Researcher: The target is a DUF1918 domain-containing protein from Agromyces, possibly just one domain of it.

Target sequence: MEVIELRQTRELAAGDTLVNVHGRRFEVTKLVRVGRGIRVHYLTPEGDPGFFTAAPDAMSRVAAPIVVGSHAA

Starting antibody Fv, numbered sequentially along each chain: VH: QVQLQQSGTELKKPGASVKISCKATGYDVVDHKMEWIKQRPGHGLEWIGEIFAQFVVINYNENFKGKATFTANTSSNTVYMQLSSLTSEDSAVYYCARQGRRPYLDYWGQGTLVTVSA VL: DIVMTQSQKFMSTSVGDRVSVTCKASQNIDDFLAWYQEKPGQSPKTLIYSTSTRHSGVPDRFTGSASGTDFTLTITNVQSEDLAEYFCQQGYDYLLTFGGGTKLEIK

Modelled complex:
């Protein structure tokens, strides 16, 4: 079970899932500091590579898993 | 056939606001960043900022924070820029432009002239 | 900010000439450099991206190259329709910046 949250670019990590406004899922593959920004590399649902660069405090939509132990246990 | 169609010329008084639309055809606006560019005669091209509607990521040029605001209506495939508290320094041609897969502008709108005068 | 400097504001040429428009970045920008052409009364057009890759439909007489942070747009066999202003742009950071432009005129 997952929730959609807004997360700052500086808080993203490889393996995170970005969720677009249509509900499509994009996997973050790496993050690179470039100047005053962070370049976020990702895979499209089709497996194609992409990236965007954003300010560290810019927000994006992330799917965040609910901790199963705290929910189901 | 990617095309960006901007709203028309605006005549405004100081202190007013203006909202410029940029309607995309030939692709889904969520798939590419949309850039906003200001051009005054003799001043070249000045980057205002951008919206990546895919993840609702917005980046502003520091000089335009508080001046420009970006929004998108994904159901009409349209991106907007609002300029607030207009002054004569805001008189310019404003372009929307799509960022390609690389950070370059592969398609440009036709430009929107904004004139601010008393 | 990454500053893009086009040191020549004006260049004069004749049809058939070879001209080079230069642009210097204030730091390393890898290959994230594009060139745009703006003709009077028209919106800008993309010529070159990734330093040396021509955008679709751009004639072979436009070529891009680089040496370190020095970037060059070369136009061979200049045609009358090439009379325009040329801008470089870096996309290394999210803060896109443009060169000041170089106007190409016929003498």
């Amino acid at each position: 079970m997952e929730v959609i949250e807004l997360r700052q670019t500086r808080e993203l990590a490889a393996g995170d899932t970005l969720v677009n406004v249509h509900g499509r899922r994009f996997e973050v593959t790496k993050l690179v500091r470039v100047g005053r920004g962070i370049r976020v590399h990702y895979l499209t649902p089709e497996g194609d590579p992409g990236f965007f660069t954003a300010a560290p405090d810019a927000m994006s939509r992330v799917a965040a898993p609910i901790v199963v132990g705290s929910h189901a246990a | 056939q990617v095309q960006l169609q901007q709203s028309g010329t605006e005549l405004k008084k100081p202190g007013a606001s203006v909202k410029i639309s940029c309607k995309a055809t030939g692709y889904d606006v969520v798939d590419h960043k949309m850039e906003w560019i200001k051009q005054r005669p003799g001043h070249g091209l000045e980057w205002i900022g951008e919206i990546f509607a895919q993840f609702v990521v917005i980046n502003y040029n520091e000089n335009f924070k508080g001046k420009a605001t970006f929004t998108a209506n994904t159901s009409s495939n349209t991106v907007y820029m609002q300029l607030s508290s207009l002054t004569s320094e805001d008189s310019a041609v404003y372009y929307c432009a799509r960022q390609g897969r690389r950070p370059y502008l592969d398609y440009w709108g036709q430009g929107t002239l904004v004139t601010v005068s008393a | 900010d990454i500053v893009m400097t086009q040191s020549q504001k004006f260049m004069s040429t004749s049809v058939g000439d070879r001209v080079s428009v230069t642009c210097k970045a204030s730091q390393n920008i890898d290959d994230f450099l594009a060139w745009y052409q703006e003709k009077p009364g028209q919106s800008p057009k993309t010529l070159i991206y990734s330093t040396s890759t021509r955008h679709s439909g751009v004639p072979d007489r436009f070529t891009g190259s680089a040496s370190g942070t020095d970037f060059t747009l070369t136009i061979t066999n200049v045609q009358s329709e090439d009379l325009a202003e040329y801008f470089c742009q870096q996309g290394y950071d999210y803060l896109l910046t443009f060169g000041g432009g170089t106007k190409l005129e016929i003498k």

Modeller: All structures and binding changes here are computed predictions, not laboratory measurements.

Researcher: What does heavy Asp28→Pro + Val56→Ile + Arg101→Ser do?

Modeller: The calculation favors it, and it becomes the current lead. Heavy Pro28 gives up a hydrogen bond to target His22, while the larger Ile56 trades target Arg61 for hydrophobic Val21. Heavy position 101 only grazes target Phe51 either way. No single substitution can take the credit.

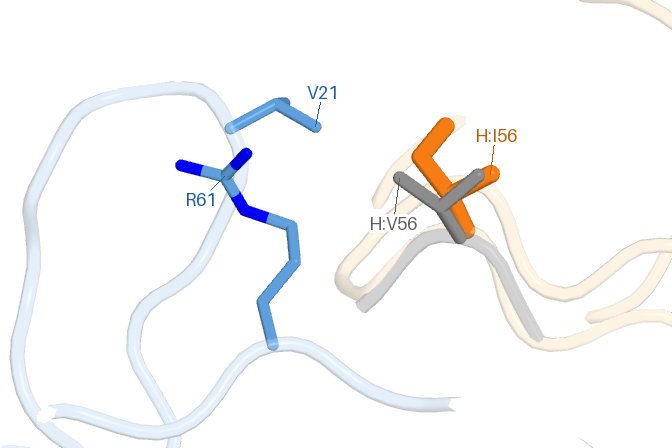
Heavy Val56→Ile with target Val21 and Arg61, showing the old side chain in gray, the new in orange and the target in blue. These views use one predicted model apiece and draw its polar contacts as dashes; a bond that most other predictions lack is treated as absent in the text.

Researcher: And light Leu95→Trp, in CDR-L3?

Modeller: It is disfavored. Tryptophan rests against target Arg36, which leucine only brushes, and light Asp93 gains packing nearby. These added contacts don't explain the decline.

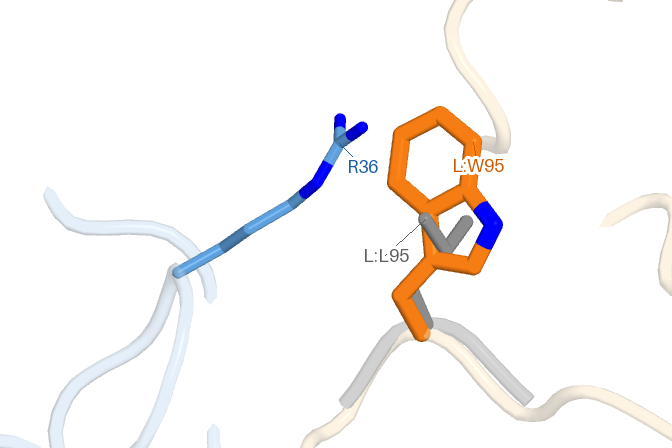
Light Leu95→Trp with target Arg36.

Researcher: How about heavy Val57→Asp + light Tyr94→Lys + light Leu95→Tyr?

Modeller: Strongly disfavored, with no reliable placement on the target. In the current lead, heavy Val57 lies against target Phe52 and Ser60, and light Tyr94 covers target Gly37, Thr53, Ala54 and Ala55. Putting charges on these uncharged surfaces may be costly.

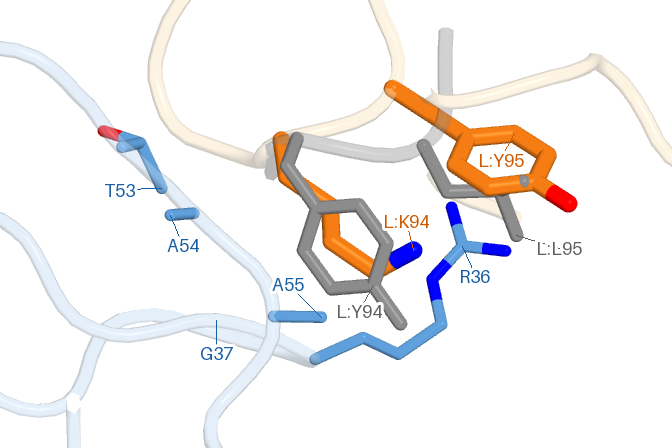
Light Tyr94→Lys + Leu95→Tyr with target Arg36, Gly37 and Thr53 to Ala55.

Researcher: What happens with heavy Phe55→Leu, in CDR-H2?

Modeller: The calculation goes heavily against it. The phenylalanine nestles among target Leu18, Val19, Asn20, Phe26, Tyr42 and Phe52. Leucine retains Leu18, Phe26 and Phe52 but loses the rest, and neighboring heavy Gln54 loses its backbone hydrogen bond to target Val21. Hydrophobicity alone seems insufficient for this pocket.

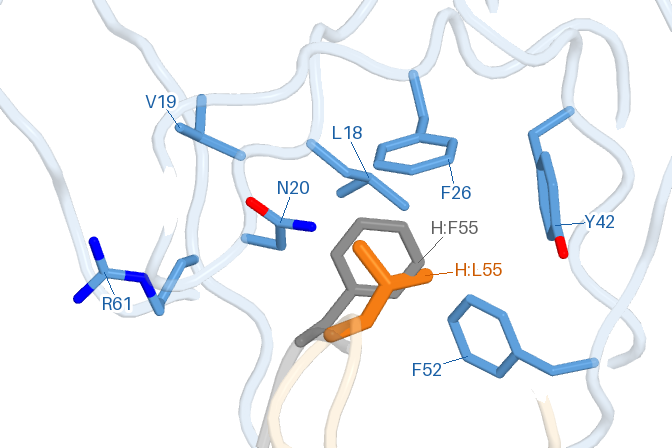
Heavy Phe55→Leu with target Leu18, Val19, Asn20, Phe26, Tyr42 and Phe52.

Researcher: Take heavy Ala53→Ile + heavy Asn59→Phe + light Leu95→Asn.

Modeller: That mutant is sharply disfavored. Heavy Ile53 gains packing on target Val21, and light position 95 stays marginal. Heavy Phe59 touches target Ala55 but cannot reproduce asparagine's hydrogen bonds to the backbone of target Thr53 and Ala55. That loss may contribute, as may heavy Phe55 slipping off target Val19 and Asn20.

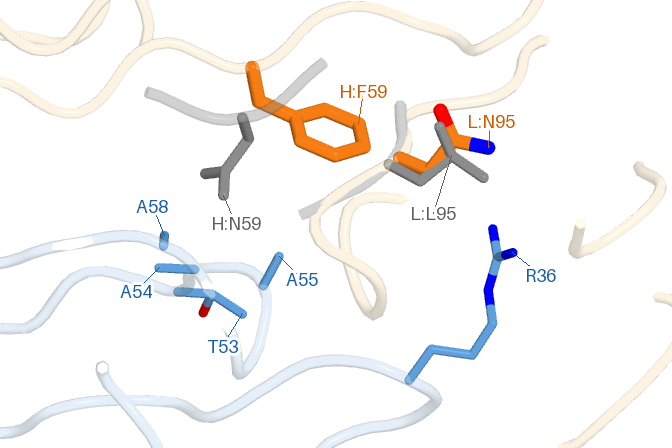
Heavy Asn59→Phe + light Leu95→Asn with target Arg36 and Thr53 to Ala55.

Researcher: What of heavy Phe55→Ile + heavy Asn59→Val + light Asp93→Glu?

Modeller: It is disfavored by a wide margin, and no dependable pose emerges. It removes the pocket's ring and heavy Asn59's polar amide, and lengthens the light side chain that hydrogen-bonds to the backbone of target Arg36. Their effects can't be separated here.

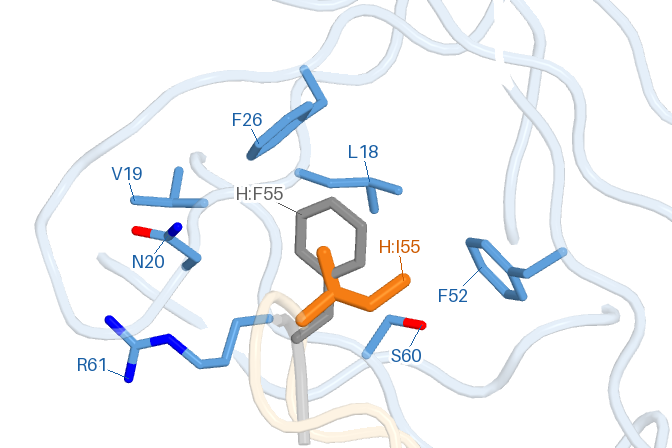
Heavy Phe55→Ile with target Leu18, Val19, Asn20, Phe26 and Phe52.

Researcher: And heavy Val30→Arg + Lys33→Val + Phe55→Tyr?

Modeller: The calculation strongly disfavors it. The pose shifts, leaving heavy Tyr55 without a stable contact. Heavy Val33 meets target Phe52 but lacks lysine's hydrogen bond to the target Thr53 backbone. Heavy Arg30 leaves target His22 for the like-charged Arg24. A new salt bridge from heavy Asp31 to that arginine apparently cannot compensate.

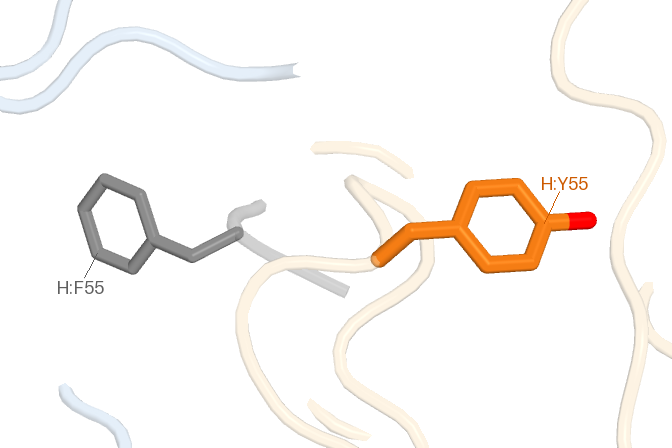
Heavy Phe55→Tyr, with the old binder laid onto the new pose and no target residue close enough to draw.

Researcher: How does heavy Lys33→Gly + heavy Phe52→Leu + light Asp93→Asn fare?

Modeller: It too is heavily disfavored. Heavy Leu52 still touches target Phe52, but heavy Gly33 and light Asn93 lose the hydrogen bonds to the backbone of target Thr53 and Arg36, respectively. Heavy Gln54 also lets go of target Asn20 and Val21, so the polar anchoring appears broadly weakened.

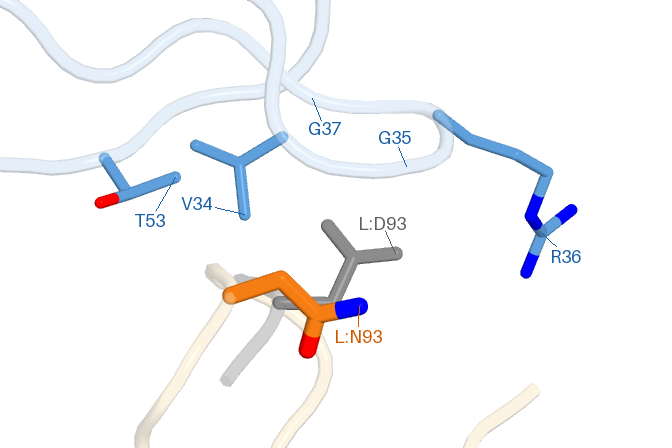
Light Asp93→Asn with target Val34 to Gly37 and Thr53.

Researcher: Consider heavy Phe55→Asn + heavy Val57→Trp + light Leu95→Tyr.

Modeller: Markedly disfavored. The small, polar heavy Asn55 abandons the pocket for target Ser60. Heavy Trp57 spreads over target Phe52, Ala54 and Ala58, and light Tyr95 leans on target Arg36, but bulk elsewhere doesn't seem to replace a filled pocket.

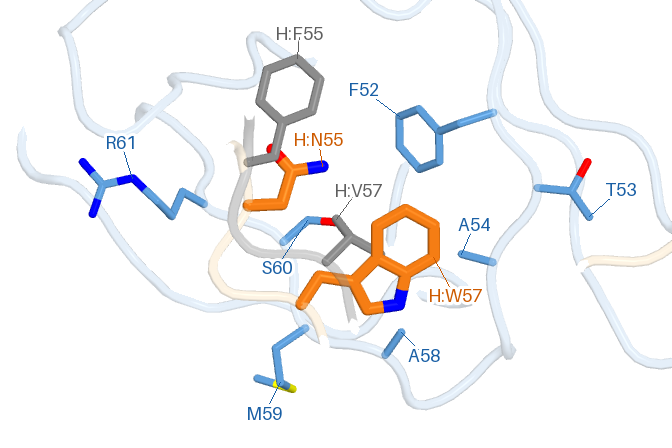
Heavy Phe55→Asn + Val57→Trp with target Phe52, Ala54, Ala58 and Ser60.

Researcher: What about light Tyr94→Phe?

Modeller: The calculation is essentially indifferent, so the current lead stays. Phenylalanine covers the same target patch, Gly37 and Thr53 to Ala55, and also touches target Arg36. This suggests the ring does the work and the hydroxyl is dispensable.

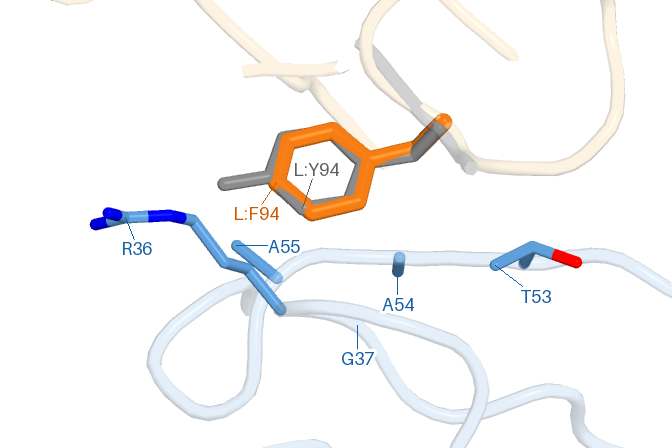
Light Tyr94→Phe with target Arg36, Gly37 and Thr53 to Ala55.

Researcher: And heavy Ala53→Glu + heavy Val57→Pro + light Asp93→Asn?

Modeller: This is strongly disfavored, and its position on the target is uncertain. Heavy Glu53 would bring charge near hydrophobic target Val21, proline could distort CDR-H2 where heavy Val57 meets target Phe52, and light Asn93 removes a negative charge beside target Arg36. Any could contribute.

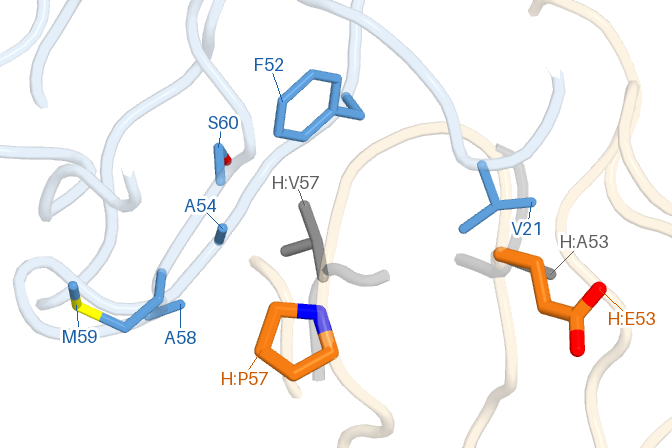
Heavy Val57→Pro + Ala53→Glu with target Val21, Phe52 and Ser60.

Researcher: What does light Phe32→Ala do in CDR-L1?

Modeller: It is favored and carries forward into the current lead. The ring's contact with target Arg39 disappears, and alanine makes no lasting contact. Light Tyr92 loses its backbone hydrogen bond to that arginine and gains packing on target Gly35. Removing bulk may let CDR-L3 settle better, though the contacts don't establish that.

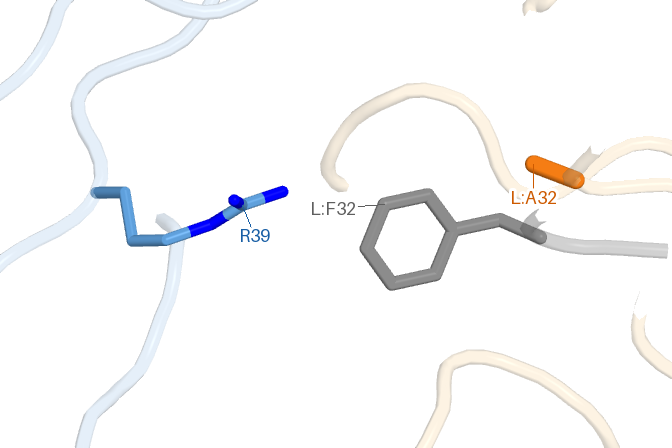
Light Phe32→Ala with target Arg39.

Researcher: How about heavy Gln54→Leu?

Modeller: The calculation disfavors it severely. Leucine keeps the packing on target Asn20 and the backbone hydrogen bond to target Val21, but cannot hydrogen-bond to Asn20 as glutamine's amide does. Heavy Phe55 also loses target Val19. The amide probably helps seat this loop.

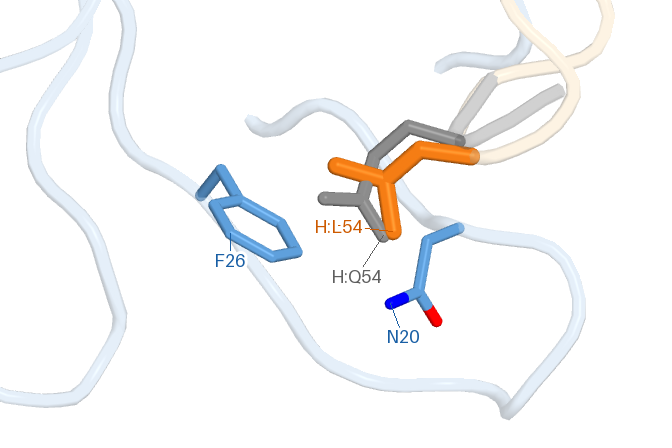
Heavy Gln54→Leu with target Asn20 and Phe26.

Researcher: And heavy Phe55→Ile on its own?

Modeller: Heavily disfavored, with no trustworthy pose. This substitution is therefore enough to unsettle the predicted complex. A short, branched side chain presumably cannot stand in for the flat ring among target Phe26, Tyr42 and Phe52.

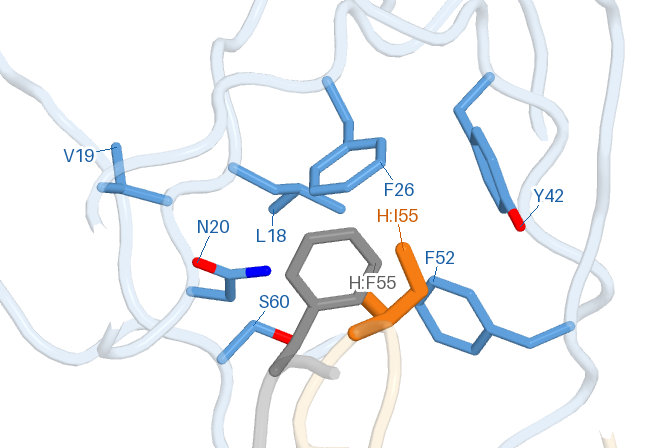
Heavy Phe55→Ile with target Leu18, Phe26, Tyr42 and Phe52.

Researcher: What comes of heavy Val30→Thr + heavy Phe55→Pro + light Tyr94→Ile?

Modeller: A strongly disfavored mutant, again without a clear binding mode. Heavy Val30 only skims target Val21 and His22, so the likelier causes are losing the pocket's ring and the light chain's ring over target Thr53 to Ala55.

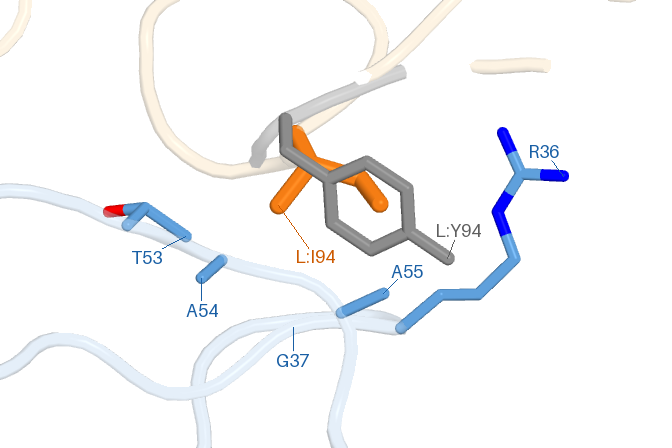
Light Tyr94→Ile with target Arg36, Gly37 and Thr53 to Ala55.

Researcher: And heavy Val30→Ile, in CDR-H1?

Modeller: The calculation favors it, making this the current lead. Isoleucine keeps valine's glancing contact with target Val21 and His22 and extends it to target Asn20. The extra carbon may fill the interface's edge better, but such faint contacts explain little.

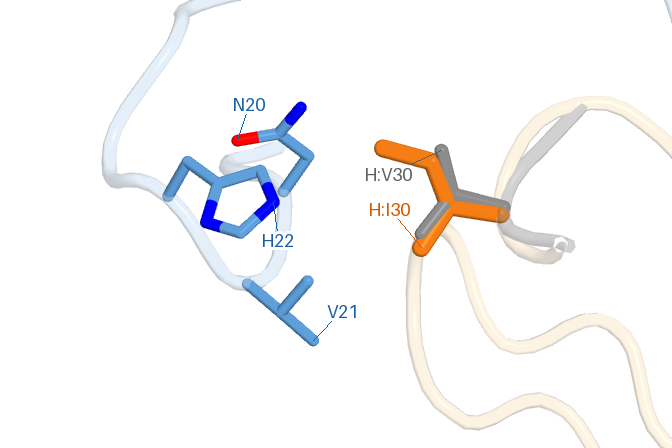
Heavy Val30→Ile with target Asn20, Val21 and His22.

Researcher: What about heavy Phe55→Ala?

Modeller: It is disfavored by a large margin, and the Fv has no convincing placement. A methyl group would leave the space between target Leu18, Phe26 and Phe52 largely empty.

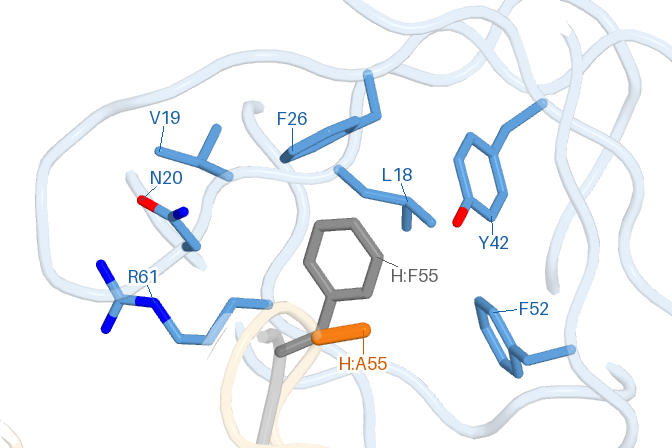
Heavy Phe55→Ala with target Leu18, Phe26, Tyr42 and Phe52.

Researcher: And heavy Phe55→Tyr + heavy Asn59→Pro + light Asp93→Asn?

Modeller: Sharply disfavored, with the pose unresolved. Heavy Pro59 cannot supply asparagine's hydrogen bonds, and light Asn93 alters the partner of target Arg36. Heavy Tyr55's hydroxyl may suit the pocket poorly, but tyrosine appears only alongside other substitutions, so that remains uncertain.

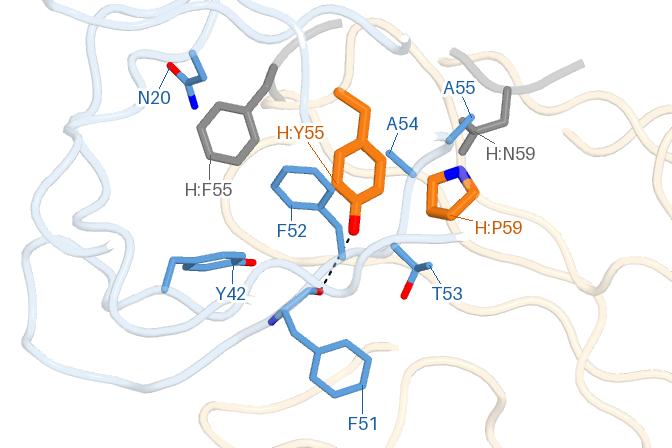
Heavy Phe55→Tyr + Asn59→Pro with target Asn20, Tyr42 and Phe52 to Ala55.

Researcher: Which design comes out best overall?

Modeller: The one carrying heavy Asp28→Pro + Val30→Ile + Val56→Ile + Arg101→Ser, together with light Phe32→Ala. The calculation favors it greatly over the start, and its predicted interface is confident.

Its sequence: VH: QVQLQQSGTELKKPGASVKISCKATGYPVIDHKMEWIKQRPGHGLEWIGEIFAQFIVINYNENFKGKATFTANTSSNTVYMQLSSLTSEDSAVYYCARQGSRPYLDYWGQGTLVTVSA VL: DIVMTQSQKFMSTSVGDRVSVTCKASQNIDDALAWYQEKPGQSPKTLIYSTSTRHSGVPDRFTGSASGTDFTLTITNVQSEDLAEYFCQQGYDYLLTFGGGTKLEIK

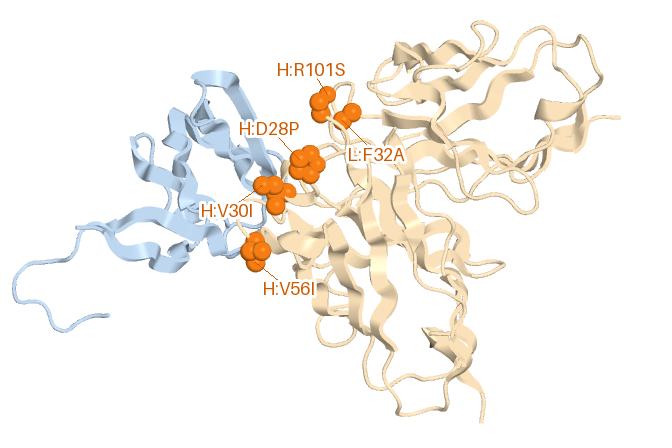
The final complex, with the target pale blue, the binder pale orange and side chains that differ from the start as orange spheres.

Researcher: So what does this target want from a binder?

Modeller: Above all, the predictions favor phenylalanine at heavy 55, in the pocket around target Leu18, Phe26, Tyr42 and Phe52, and glutamine at heavy 54, hydrogen-bonded to target Asn20. Around them, heavy Phe52 and Val57 supply hydrophobic packing on target Phe52, and heavy Ile56 on target Val21. Light 94 accepts either tyrosine or phenylalanine over target Thr53 to Ala55.

The favored designs also keep heavy Lys33, heavy Asn59 and light Asp93 hydrogen-bonded to the target backbone, though these are only changed in combination. Light Asp1 forms a salt bridge with target Arg36. At the edges, the predictions prefer isoleucine to valine at heavy 30 and alanine to phenylalanine at light 32.

They advise against smaller or nonaromatic side chains at heavy 55, losing the amide at heavy 54, tryptophan at light 95 and, more tentatively, charges at heavy 57 or light 94.